A phenylalanine, set on a helix among largely polar and charged neighbours, is the most distinctive residue of the site studied here. It belongs to the target, UPF0235 protein A3F66_03150 from candidate division TM6 bacterium RIFCSPHIGHO2_12_FULL_32_22, and faces an 86-residue helical minibinder. All structures and binding effects are computed and await experimental confirmation.

Target sequence: MPIILDIKVFPNSGKQEFKIDNDQLKCYLKSSPEKGKANQELIKMLSKQLNLGQFNFSILSGMTTRLKKVRVNTDLSLDEVLKRLNGAL

Starting binder: SLTPEERRVAKIVSKPDGFDKIMELLKNSKKFREMVRREAGDMSDEEVEDLGNDIAFQMLQELAAEARNAEAFAKLFIKLLKKFNQ

A model of the two together, with the target as the first chain:
């Protein structure tokens, strides 16, 4: 059953990192926010960290803003997904 | 059942890095390039490339929102690709 991640994105940060801070999932990424570059990097980062093909991820809202909702097609629970992202394996 | 093309796409997109390959297939199609150039007007070559990447990514995101698995995604993508290669 798909889950929904609420992610705050920080472009131009010089690093690629997920953190959970004050119950908020944050994603620091290198790309500029322009022309969908940050969105493309976000999906690639999620895909790699969760070992899921990119077709499993869709941005439901926030295409042009820092606060995004991403649907993830997975059988993992929200807690397990957050654990894997925060674990930085 | 899947066609050979659909099977190949499904295998590709099941991998984390697979979108890069299928985005190139879409971006290199004749009608896709014509559409991007029409939208771009007098943009620089770099800006045209960025616009093409953005449009292609949005189209793949729409397919991902509809598809329930790699096979469904592959069928939708092949249908889309054929539209841009006609």
């Amino acid at each position: 059953m798909p889950i929904i991640l609420d992610i705050k994105v920080f472009p131009n940060s010089g690093k690629q990192e997920f953190k959970i801070d004050n119950d908020q999932l944050k994603c620091y990424l290198k790309s500029s926010p322009e022309k969908g570059k940050a969105n493309q990097e976000l999906i690639k980062m999620l895909s790699k960290q969760l070992n899921l093909g990119q077709f499993n991820f869709s941005i439901l809202s926030g295409m042009t803003t820092r606060l995004k909702k991403v649907r993830v097609n997975t059988d993992l629970s929200l807690d397990e997904v957050l654990k894997r992202l925060n674990g930085a394996l | 059942s899947l066609t050979p093309e659909e099977r190949r796409v499904a295998k590709i997109v099941s991998k984390p890095d697979g979108f890069d390959k299928i985005m190139e297939l879409l971006k290199n199609s004749k009608k896709f390039r014509e559409m991007v150039r029409r939208e771009a007007g007098d943009m620089s070559d770099e800006e045209v490339e960025d616009l093409g990447n953005d449009i292609a990514f949005q189209m793949l995101q729409e397919l991902a929102a509809e598809a329930r698995n790699a096979e469904a995604f592959a069928k939708l993508f092949i249908k889309l690709l054929k539209k841009f290669n006609q």

Each design mutates the binder and is compared with the incumbent, the best design so far.

The first design combines K to R at position 15, F to Y at 19, F to M at 57 and A to Y at 70, and its predicted binding is, in short, far worse. Originally, binder K15 grazes target G53 and Q54, binder F19 and A70 rest on target F55, and binder F57 lies against target N39, Q40 and I43. The variant has no reliable pose, and no single mutation can be blamed.

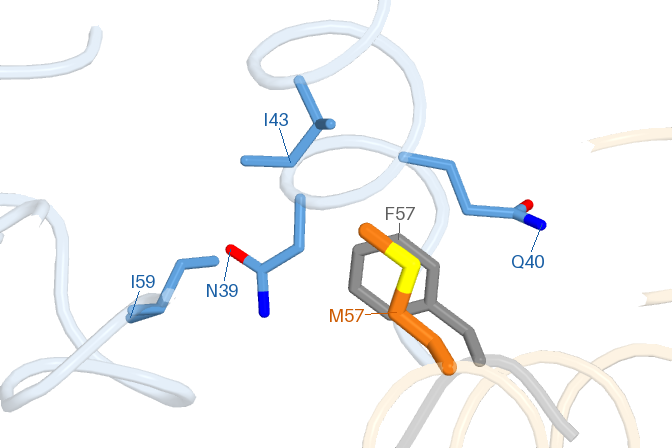
F to M at position 57 beside target N39, Q40, I43 and I59, with the old side chain gray, the new one orange and target residues blue. In every panel, a dashed line is a polar contact in that particular model; the text counts only contacts that most of the models share.

Introducing Q to N at position 61 raises predicted affinity. The glutamine, on the binder's fourth helix, hydrogen-bonds to the backbone of target F57 and I59. Asparagine keeps the bond to I59 and packs against target S58 and I59, suggesting that a shorter amide fits this strand more snugly. This design becomes the incumbent.

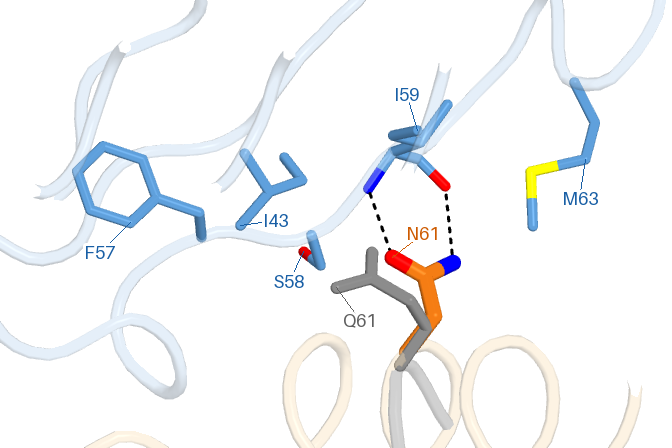
Q to N at position 61, near target F57, S58 and I59.

With F to L at position 57, the computed verdict is severe impairment. The incumbent's phenylalanine spans target N39, Q40, I43 and I59, bridging helix and strand. Leucine yields no dependable pose, so hydrophobicity alone appears insufficient.

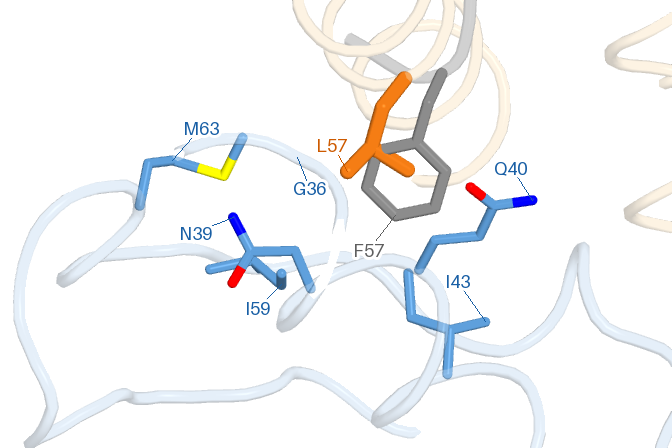
F to L at position 57, near target N39, Q40, I43 and I59.

Computationally, the binder carrying F to H at position 57 compares very unfavorably with the incumbent. Histidine offers a ring to the same patch, but a smaller, polar one, and its complex cannot be placed with confidence. The target's isoleucines probably favor a broad nonpolar face.

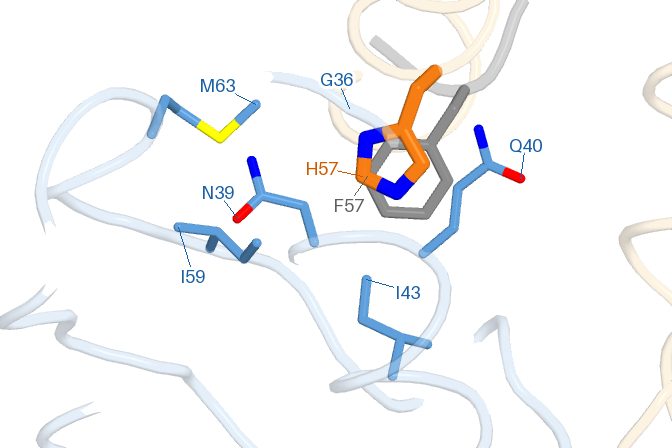
F to H at position 57, near target Q40, I43 and I59.

For V to Y at position 13, N to I at 53, F to W at 57 and F to M at 73, the prediction is much worse binding. Binder V13 and F73 previously touch target F55, and binder N53 brushes target Q40. No credible pose emerges. Tryptophan may be too bulky, though its effect is not isolated.

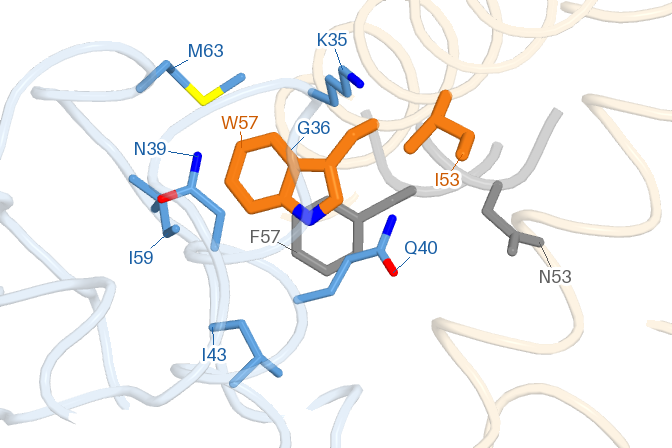
F to W at position 57 and N to I at 53, near target N39, Q40, I43 and I59.

Introducing N to H at position 53 sharply lowers predicted affinity. Where asparagine only skims target Q40, histidine hydrogen-bonds to it and packs against target G36 and K37. Binder F19, D20 and F57 also gain contacts. These gains leave the result unexplained, and show that more contacts need not mean a better design.

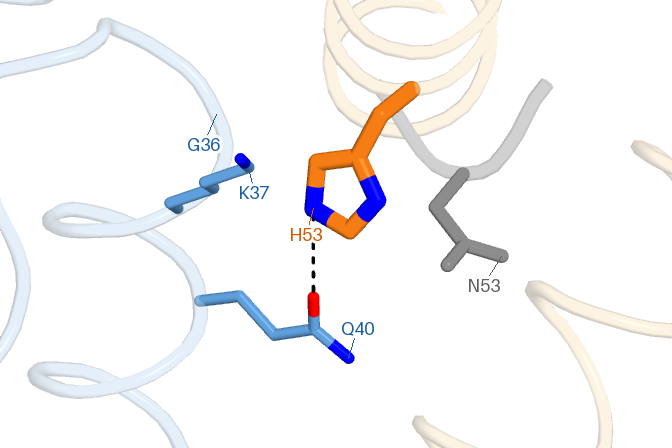
N to H at position 53, with target G36, K37 and Q40.

If V to L at position 13, N to L at 61, E to F at 66 and A to V at 70 are introduced, modelled binding is badly impaired. Binder V13 and A70 previously meet target F55, while binder E66 lies lightly against target R71. The new pose is uncertain. Leucine cannot make asparagine's hydrogen bond to the target I59 backbone, one plausible cause among several.

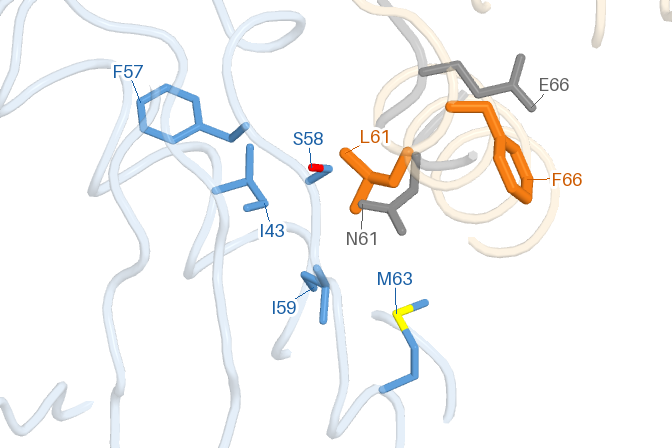
N to L at position 61 and E to F at 66, with target F57, S58 and I59.

The binder carrying D to W at position 50, N to S at 53, R to S at 68 and N to W at 69 is computed to bind far less well, with no trustworthy pose. The mutations remove a possible repulsion between binder R68 and target R71, but also the salt bridge from binder D50 to target K37. Binder N53 and N69 have only marginal contacts to lose. The missing charge pair may matter, but is not tested alone.

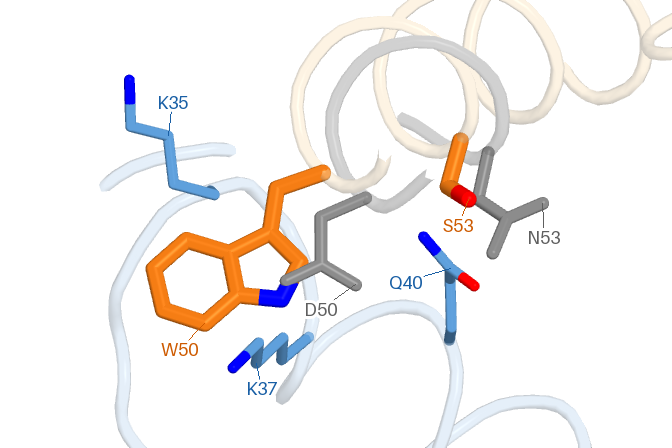
D to W at position 50 and N to S at 53, near target K35, K37 and Q40.

In a word, N to S at position 53 alone is predicted to be neutral. Serine, like asparagine, just reaches target Q40, so it is unlikely to explain the preceding loss by itself. The incumbent stays.

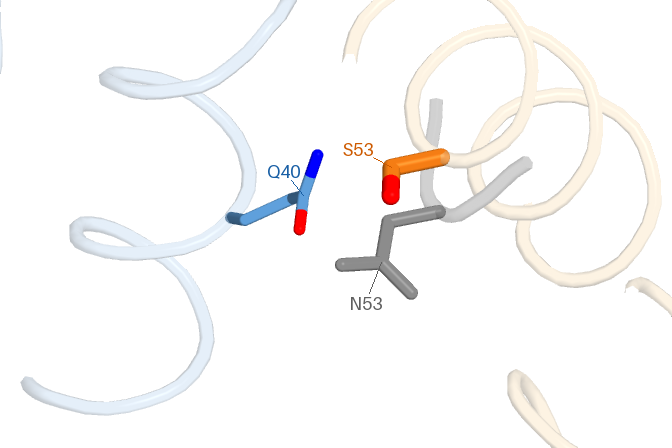
N to S at position 53, beside target Q40.

Introducing A to L at position 70 increases expected affinity. Both side chains pack against target F55 from the binder's fifth helix, and leucine presumably covers more of the ring. The earlier tyrosine and valine came with other mutations, so cannot be fairly compared. This design becomes the incumbent.

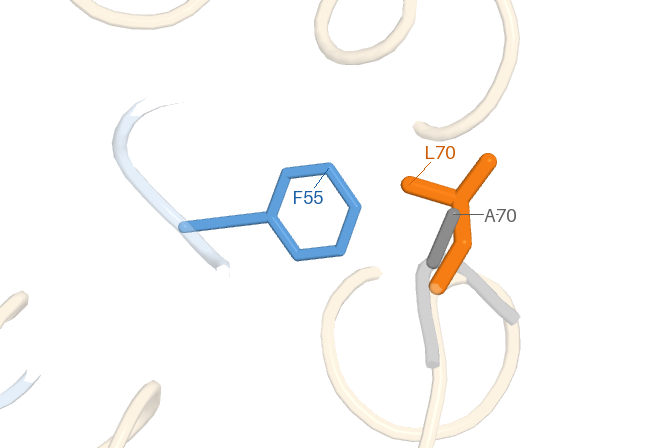
A to L at position 70, against target F55.

With S to E at position 14, F to Y at 19, E to D at 49 and N to S at 53, the computed verdict is improvement. Binder F19 in the incumbent packs against target Q54; tyrosine also reaches target F55 and forms a backbone hydrogen bond to Q54. Binder E14 newly grazes target G53 and F55, and binder P16 gains packing and a backbone hydrogen bond with target S47. Position 49 stays out of contact, and 53 still skims target Q40. The region around positions 14 to 19 may seat better, but credit belongs to the set, which is carried forward whole.

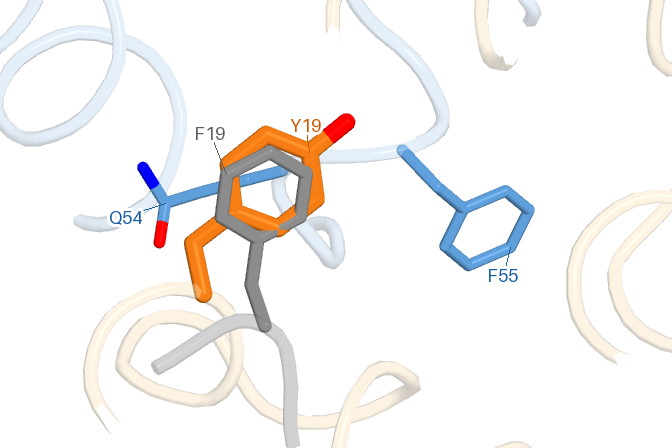
F to Y at position 19, with target Q54 and F55.

Computationally, the binder carrying D to S at position 54 compares unfavorably with the incumbent. Aspartate packs against target K35, whereas serine makes only glancing contact with target K35, G36 and Q40. Losing both reach and negative charge beside a lysine probably accounts for this.

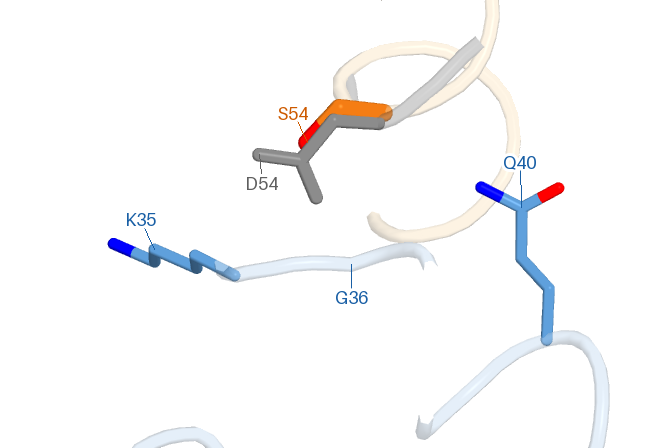
D to S at position 54, near target K35, G36 and Q40.

Together, D to Y at position 20, D to Q at 54, A to N at 64 and F to Y at 73 are predicted to be far worse. Binder Y20 trades the salt bridge with target K44 for a hydrogen bond and packing. Binder N64 bonds to the backbone of target Q54 and F57, but the backbone bond from position 64 to target R71 disappears. Positions 54 and 73 keep their partners, target K35 and F55. Elsewhere, binder P16, Y19 and Q58 lose packing, while binder F57 gains target M63. Lost acidic groups or crowding at 64 could each contribute.

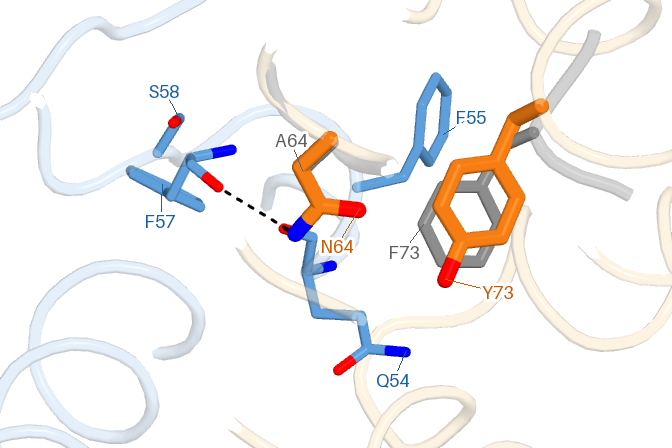
A to N at position 64 and F to Y at 73, near target Q54, F55, F57 and S58.

Introducing D to E at position 45 leaves predicted affinity about the same. Neither acid contacts the target persistently, and the mutation is not kept.

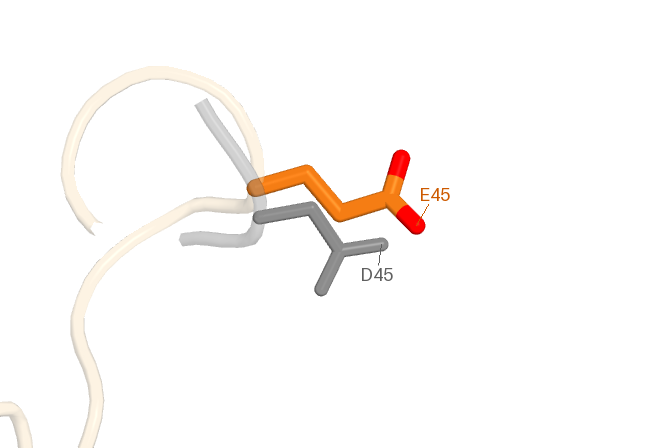
D to E at position 45, with no target residue near enough to draw.

If E to K at position 46 is introduced, the modelled verdict is essentially no change. Glutamate has no stable contact, and lysine brings a like charge near target K37, apparently at little cost. The incumbent stands.

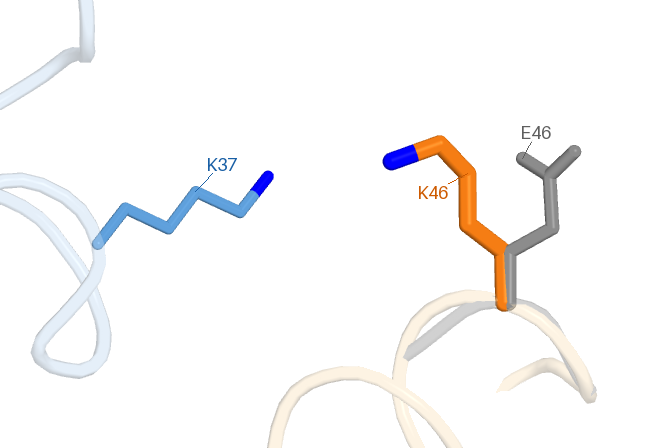
E to K at position 46, near target K37.

The binder carrying K to A at position 15 is computed to bind far worse than the incumbent. This loop lysine only brushes target G53 and Q54, and alanine has no lasting contact. However, binder P16 also loses its contacts with target S47, and binder Y19 its backbone bond to target Q54. The lysine may help position the loop for its neighbours.

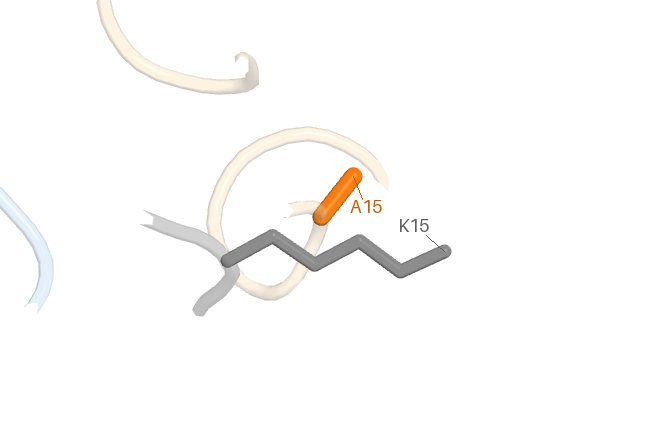
K to A at position 15, with the old binder laid onto the new pose and no target residue near enough to draw.

For A to E at position 64, the prediction is much worse binding. Alanine nestles against target F55 while making a backbone hydrogen bond to target R71. Glutamate gives no convincing pose, perhaps because a longer, charged side chain cannot fit beside the ring.

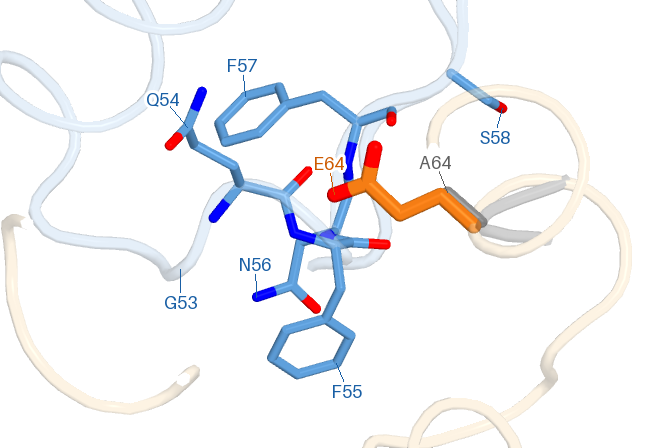
A to E at position 64, with the variant laid onto the earlier pose near target Q54, F55, N56 and F57.

The best design overall carries S to E at position 14, F to Y at 19, E to D at 49, N to S at 53, Q to N at 61 and A to L at 70. It is predicted to bind far better than the start, with a confidently modelled interface.

Final binder: SLTPEERRVAKIVEKPDGYDKIMELLKNSKKFREMVRREAGDMSDEEVDDLGSDIAFQMLNELAAEARNLEAFAKLFIKLLKKFNQ

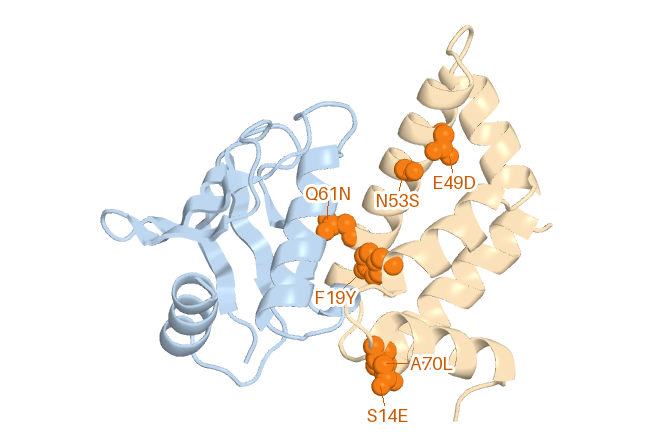
The final complex, with the target pale blue, the binder pale orange and side chains differing from the start as orange spheres.

The predictions favor a binder that surrounds target F55 with aromatic residues at 19 and 73, leucine at 70 and a small alanine at 64. They favor phenylalanine at 57 against target I43 and I59, and asparagine at 61 bonding to the target strand. Aspartates at 20, 50 and 54 complement target K44, K37 and K35, although only 54 is tested alone. Backbone bonds from binder P16, Y19, A64 and A65 complete the interface, with binder K15 apparently supporting the loop. Positions 45 and 46 tolerate the mutations tried, and 53 accepts small polar residues. The predictions argue against leucine or histidine at 57, histidine at 53, serine at 54, alanine at 15 and glutamate at 64.